Researcher: The surface this minibinder covers is mostly helical, mixing charged, polar and leucine side chains. It belongs to a TNase-like domain-containing protein from Rhizobiaceae.

Target: MRTGTIAALAALIASSAPAAQDQWPICASGKRTTCIVDGDTFWREGIKYRILGYDAPESGDGARCASERALADRATRQLQSLMTGPGIQYEAQGKDRYGRVLTRVVTQQGDIAEQMIELGLGHAYQGGYRDRNQWCQS

Starting binder: QSLQAKLQELLRVLRQAYRRLEAILKAPSPNALEQIKATRREAYRAFGKVFSDPNLDEKTFEKLFKEMAKAREAFAAAEKKFSQ

The predicted pose of the binder on its target:
């Protein structure tokens, strides 16, 4: 039965799940050293980064609707989940006008932008125009 | 497509993905890596339809998020086996 097959494979693979101690915290008020800000932004060793290749839903007061706010929380959790394990590669490509380092991020599991887009929590974005209501049309 | 329909499709796609992964690992072909990647993309698309639904409640999201993380690790382990 397919259900029994799923359980057996999942149980085997679950023993290799990332350790909790490798998970970056979500940023809180106060000191921002290394933490996840939202679905496309993080701090690392006191430097703020913007991940290239996609645009994530805006959180808090930046959200244009309640739907976007909820999706932003999911995108933040997803980025947190992806930024784990040893050997995260940062390919800095300059700074934006706010002083954030623009970077590609690649983990042992692949390119983060690609995975965020595939999971529906980021939209491909290369700069320029974007629909500010893209996350509010359900 | 209703959230309930998306959830049912996710379960079907995920079960099929694990069976495909098991089959690839038991009897690898020259294009095993591409088959694994295609299987991952299909599973991720199904998760994405659910995760992007604004009607998904937080408790169900958290449960499915853990299942997605398990699936991600399974795909990564399989991809690593065939990567050079």
């Amino acid at each position: 039965m397919r259900t029994g097959t799923i359980a057996a494979l999942a149980a085997l693979i679950a023993s290799s799940a990332p350790a909790a101690q490798d998970q970056w915290p979500i940023c809180a008020s106060g000191k921002r050293t290394t933490c996840i800000v939202d679905g496309d932004t993080f701090w690392r060793e006191g430097i703020k980064y913007r991940i290239l290749g996609y645009d994530a839903p805006e959180s808090g007061d930046g959200a244009r609707c309640a739907s976007e706010r909820a999706l932003a929380d999911r995108a933040t959790r997803q980025l947190q989940s992806l930024m784990t394990g040893p050997g995260i590669q940062y390919e800095a490509q300059g700074k934006d006008r706010y002083g954030r380092v623009l970077t590609r991020v690649v983990t042992q599991q692949g390119d983060i932008a690609e995975q965020m887009i595939e999971l529906g929590l980021g939209h491909a974005y290369q700069g320029g125009y974007r629909d500010r209501n893209q996350w509010c049309q359900s | 497509q209703s959230l309930q329909a998306k959830l049912q499709e996710l379960l079907r796609v995920l079960r099929q993905a694990y069976r495909r992964l098991e089959a690839i690992l038991k009897a690898p072909s020259p294009n095993a890596l591409e088959q694994i990647k295609a299987t991952r993309r299909e599973a991720y698309r199904a998760f994405g339809k659910v995760f992007s639904d604004p009607n998904l409640d937080e408790k169900t999201f958290e449960k499915l998020f853990k299942e997605m993380a398990k699936a991600r690790e399974a795909f990564a382990a399989a991809e690593k086996k065939f990567s050079q």

Modeller: Every structure and outcome here is computed, not measured. Each trial alters the working design, meaning the best so far.

Researcher: What does E22D do in binder helix 1?

Modeller: Predicted affinity holds steady, so it is not kept. Glu22 only grazes target Thr5, and the shorter aspartate has no lasting contact.

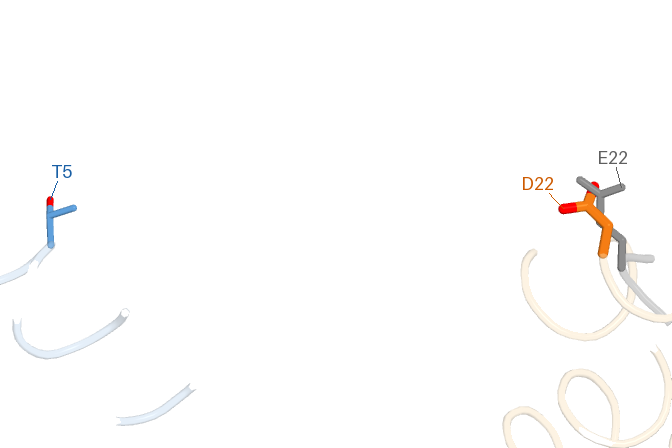
E22D near target Thr5, with the old side chain gray, the new one orange and the target blue. Throughout, dashed lines are the polar contacts of just the one model drawn; the discussion ignores those that don't recur across predictions.

Researcher: And R15H with Y18I, on the same helix?

Modeller: The variant is predicted to bind about as well, and neither replacement stays. His15 rests on target Thr5, whereas arginine brushes Ile6. Ile18 keeps tyrosine's contact with target Leu9 but trades Ile6 for Thr5 and Ala8.

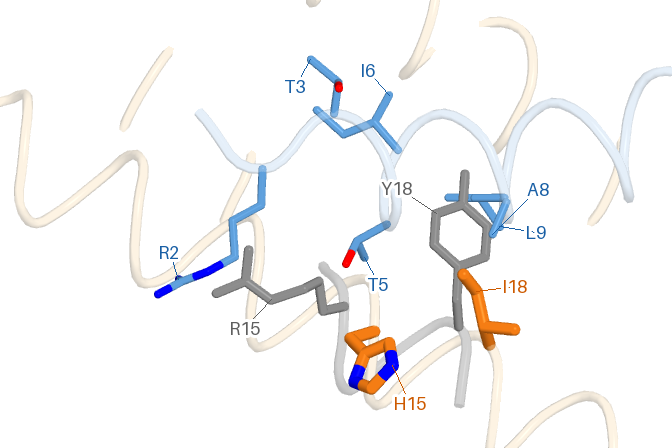
R15H and Y18I with target Thr5, Ile6, Ala8 and Leu9.

Researcher: What about nearby R19L?

Modeller: Predicted affinity is essentially unchanged, so Arg19 remains. Leucine loses only its faint contacts with target Met1 and Thr5.

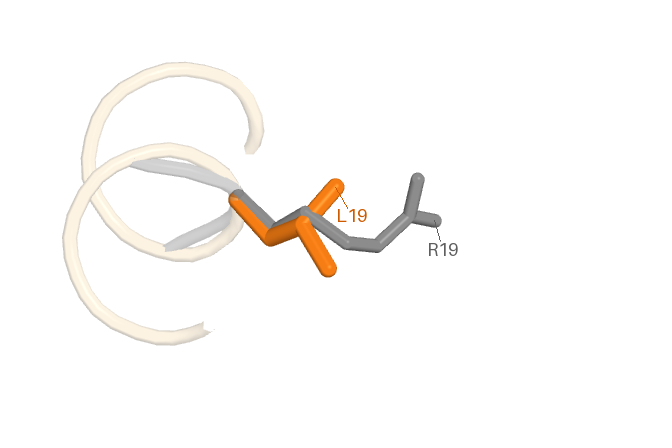
R19L, with no target residue close enough to draw.

Researcher: How does E73N fare in helix 3?

Modeller: It is expected to be a similar binder and is set aside. Glu73 skims target Ile13, while asparagine finds no steady partner. Binder Tyr44 gains a hydrogen bond to target Gln115, without evident benefit.

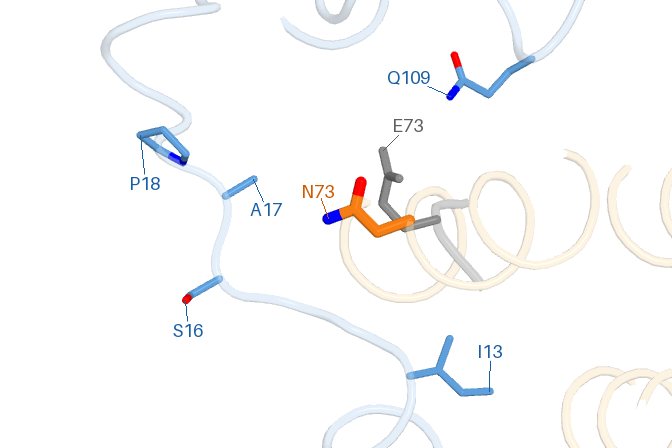
E73N with target Ile13, Ser16 and Gln109.

Researcher: And R40K, in helix 2?

Modeller: Predicted affinity rises, and Lys40 enters the working design. It keeps the positive charge and lightly touches target Gln109, where arginine has no stable contact. Binder Phe51 and Ser52 gain packing on target Leu119 and Gly120 respectively, while binder Tyr18 leaves target Ile6. Helix 2 may sit more snugly.

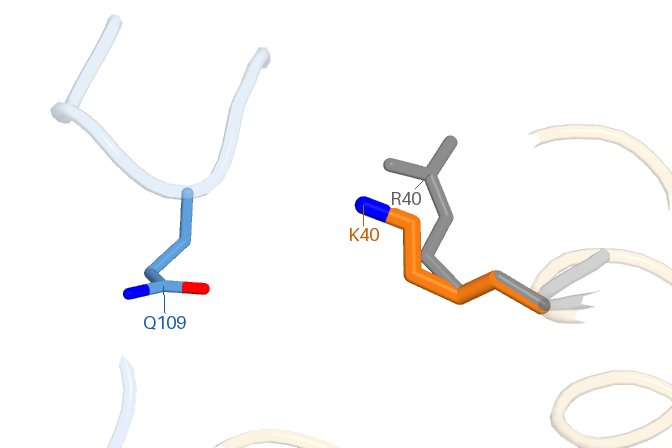
R40K beside target Gln109.

Researcher: What happens with L7I in helix 1 and F61L in helix 3?

Modeller: The pair is predicted to bind far worse and is dropped. Neither side chain at position 7 engages the target. Leu61 still lies against target Arg74, but binder Ser52 and Phe65 lose target Gly120 and Ser81 respectively, despite new contacts elsewhere. A flat ring may suit that arginine better, though the replacements are not separated.

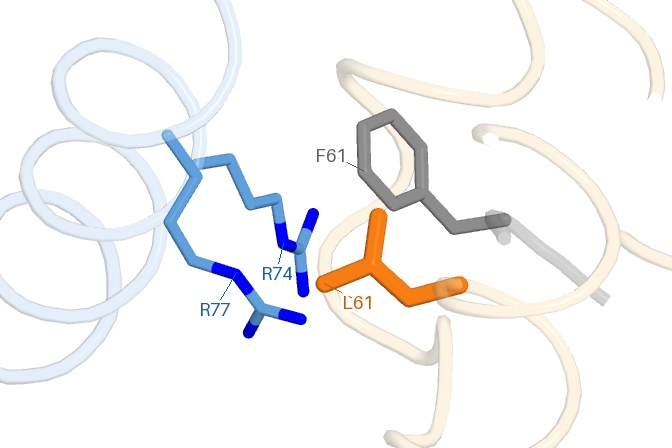
F61L with target Arg74 and Arg77.

Researcher: Next, R45M in helix 2 with E62Y in helix 3?

Modeller: Predicted affinity falls sharply, so both are discarded. In the working design, Arg45 grazes target Glu118 and Glu62 forms a salt bridge with target Arg77. Removing complementary charges could be the cause, but the variant cannot be placed reliably.

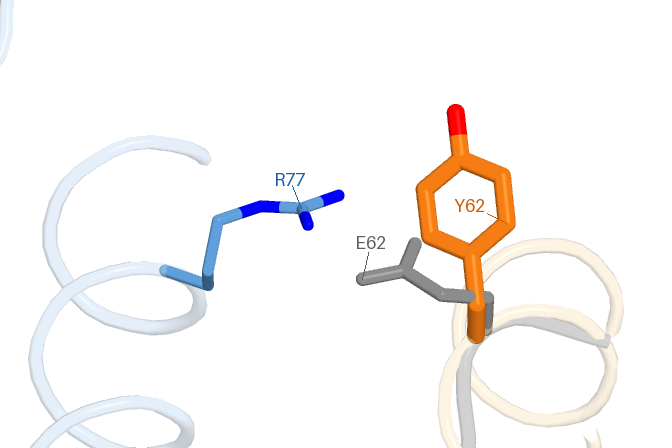
E62Y overlaid on the earlier pose, beside target Arg77.

Researcher: What of E42K in helix 2 with M68N in helix 3?

Modeller: This is expected to be a stronger binder, and both carry forward. Position 42 has no steady contact either way, and Asn68, like methionine, only brushes target Gln78 and Leu119, so local contacts do not explain it. Elsewhere, binder Tyr44 gains packing on target Glu118, and binder Arg72 a hydrogen bond to target Ser81's backbone.

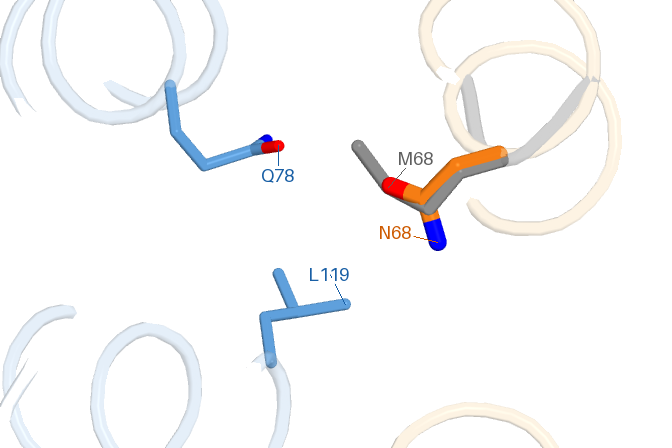
M68N with target Gln78 and Leu119.

Researcher: And P28K in a loop, with F65S in helix 3?

Modeller: Predicted affinity increases, and both join the working design. Position 28 makes no lasting contact before or after. Phe65's packing across target Arg77, Gln78 and Ser81 gives way to a serine hydrogen bond with Gln78. The binder shifts, its Asn68 also bonds to Gln78, and its Arg72 settles against target Gln109. Removing the ring may let these polar groups meet, although Lys28 could contribute.

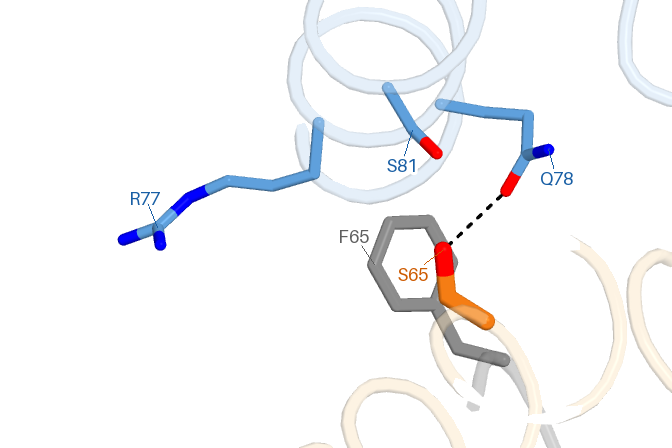
F65S with target Arg77, Gln78 and Ser81.

Researcher: How about Y44P in helix 2, together with F61Y?

Modeller: A much weaker binder is expected, and neither is adopted. No trustworthy pose emerges. Proline removes a tyrosine that bonds to target Gln115 and covers Glu118 and Leu119, and it probably distorts the helix. Tyr61 adds a hydroxyl to the ring lying against target Arg74 and Arg77, which may also hurt.

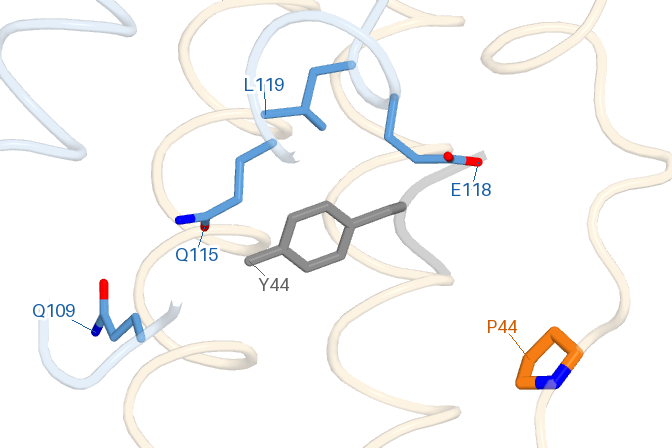
Y44P overlaid on the earlier pose, with target Gln115, Glu118 and Leu119.

Researcher: What does R72F do in helix 3?

Modeller: Predicted affinity decreases steeply, so Arg72 stays. Arginine hydrogen-bonds to target Ser81 and Gln109 while leaning on Leu82. Phenylalanine packs against target Leu82, Gln109, Gln115 and Leu119 but cannot supply those bonds, and binder Lys40 and Tyr44 lose theirs too. Extra packing apparently cannot replace this polar network.

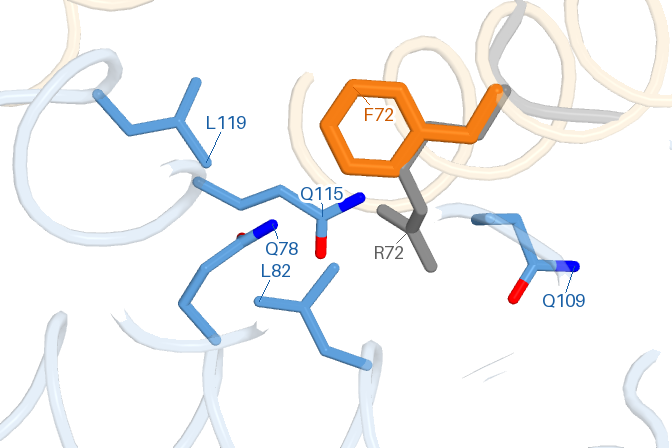
R72F with target Leu82, Gln109, Gln115 and Leu119.

Researcher: And A74K, two residues along?

Modeller: Predicted affinity hardly moves, and Ala74 remains. Neither side chain holds the target. Contacts with target Gln109 rearrange, as binder Ala76 gains packing and Lys40 loses its hydrogen bond.

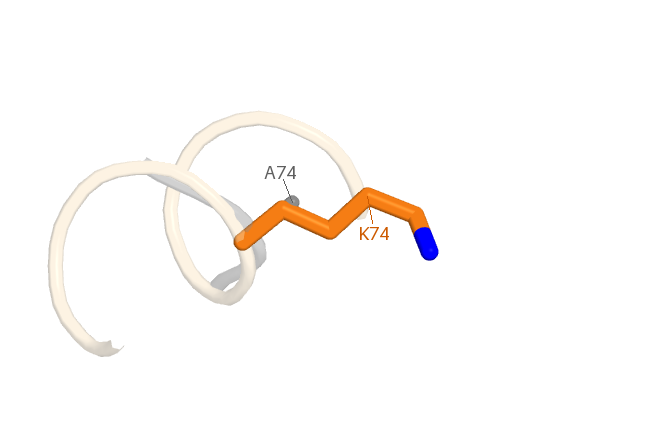
A74K, with no target residue near enough to show.

Researcher: What about S65L?

Modeller: It is predicted to bind about equally well, so serine stays. Leucine exchanges the bond to target Gln78 for packing on Arg77, Gln78 and Ser81. That hydrogen bond therefore seems replaceable here.

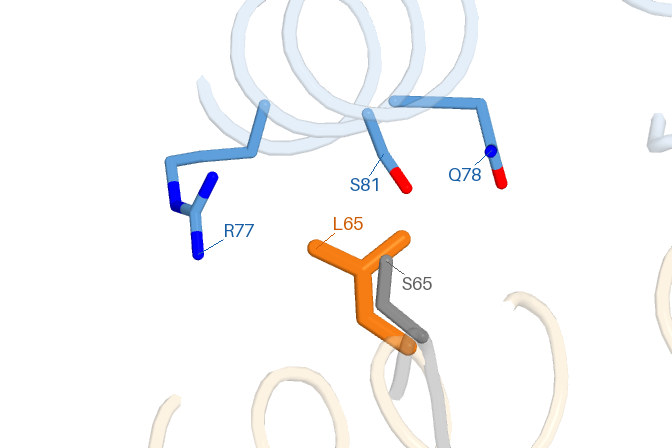
S65L with target Arg77, Gln78 and Ser81.

Researcher: How do K40N and E62Q fare together?

Modeller: Predicted affinity falls a long way, and both are rejected. Lys40 bonds to the backbone of target Gln109, while Glu62 now only skims target Arg77. The shorter reach of asparagine or the loss of either charge might matter, but the variant's placement is too uncertain to tell.

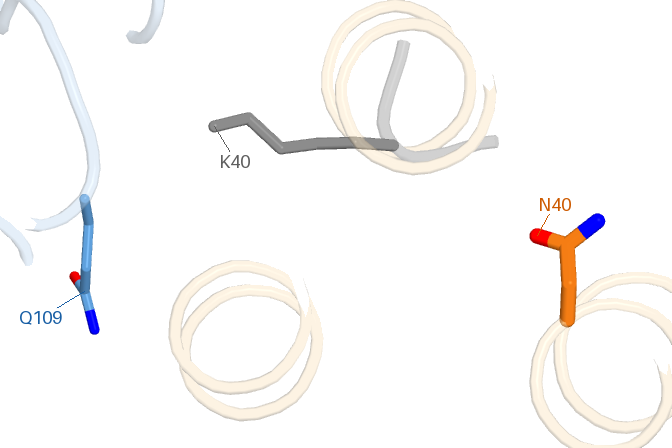
K40N overlaid on the earlier pose, beside target Gln109.

Researcher: And F61Q with E62Y?

Modeller: This variant is predicted to bind much worse and is not kept. Gln61 retains phenylalanine's packing on target Arg74, though not Arg77, and hydrogen-bonds to both and to Gln78. Tyr62 turns a light touch on target Arg77 into packing and bonds to Gln80. However, the binder shifts, and its Lys40 and Tyr44 lose their bonds to target Gln109 and Gln115. The local gains may come at helix 2's expense.

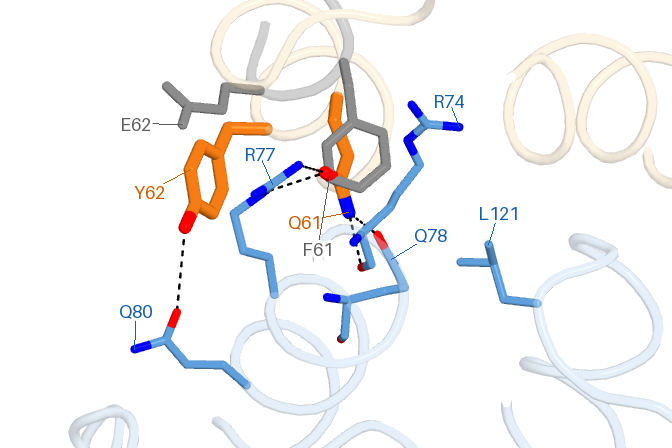
F61Q and E62Y with target Arg74, Arg77, Gln78 and Gln80.

Researcher: What happens with S65F and N68M?

Modeller: Predicted affinity decreases, so the working design stands. Restoring these starting residues removes both their hydrogen bonds to target Gln78. Phe65 lies across target Arg77, Gln78 and Ser81, while Met68 makes only glancing contacts. Binder Tyr44 also loses its bond to target Gln115, and binder Arg45 its salt bridge with target Glu118. Two bulky nonpolar groups seem to suit this polar patch less well.

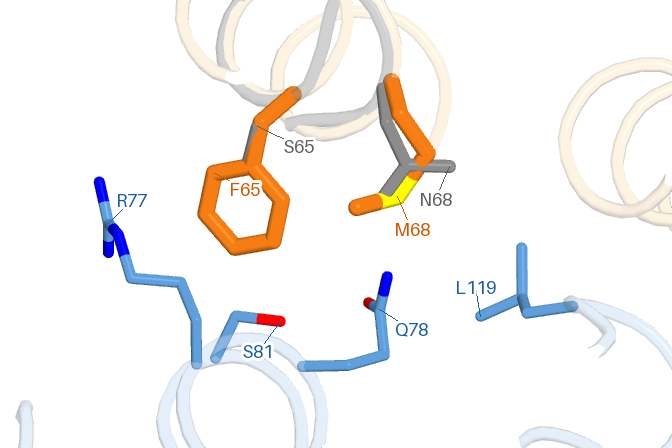
S65F and N68M with target Arg77, Gln78, Ser81 and Leu119.

Researcher: Which design is best overall?

Modeller: The one carrying P28K, R40K, E42K, F65S and M68N. It is predicted to bind far better than the start, with a confidently modelled interface.

Final binder: QSLQAKLQELLRVLRQAYRRLEAILKAKSPNALEQIKATKRKAYRAFGKVFSDPNLDEKTFEKLSKENAKAREAFAAAEKKFSQ

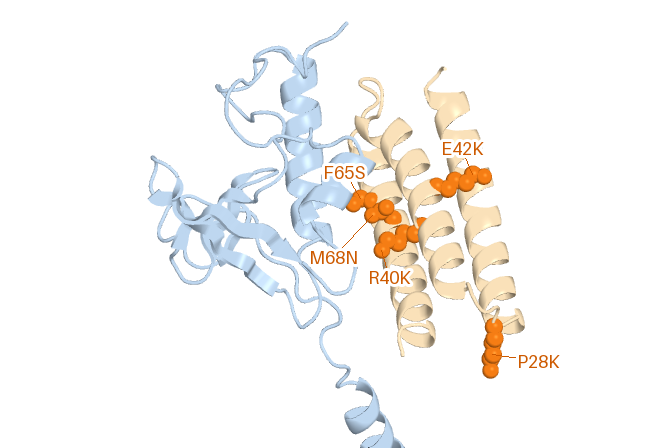
The final complex, with the target pale blue, the binder pale orange and side chains that differ from the start as orange spheres.

Researcher: What does this target want from a binder?

Modeller: The predictions favor an interface carried by binder helices 2 and 3. On helix 2, they favor lysine at 40 reaching target Gln109, tyrosine at 44 bonding to Gln115, arginine at 45 pairing with Glu118, and phenylalanine at 51 covering Leu119 and Leu121. The binder backbone at 51, 53 and 56 holds target Arg74.

On helix 3, the clearest preference is arginine at 72, bonding to target Ser81 and Gln109. Phenylalanine at 61, glutamate at 62 and asparagine at 68 also look favorable, though that evidence comes from paired replacements. Position 65 accepts serine or leucine.

The predictions argue against phenylalanine at 72, phenylalanine at 65 combined with methionine at 68, and probably proline at 44. New contacts appear to be a poor trade when they disrupt the polar network across both helices.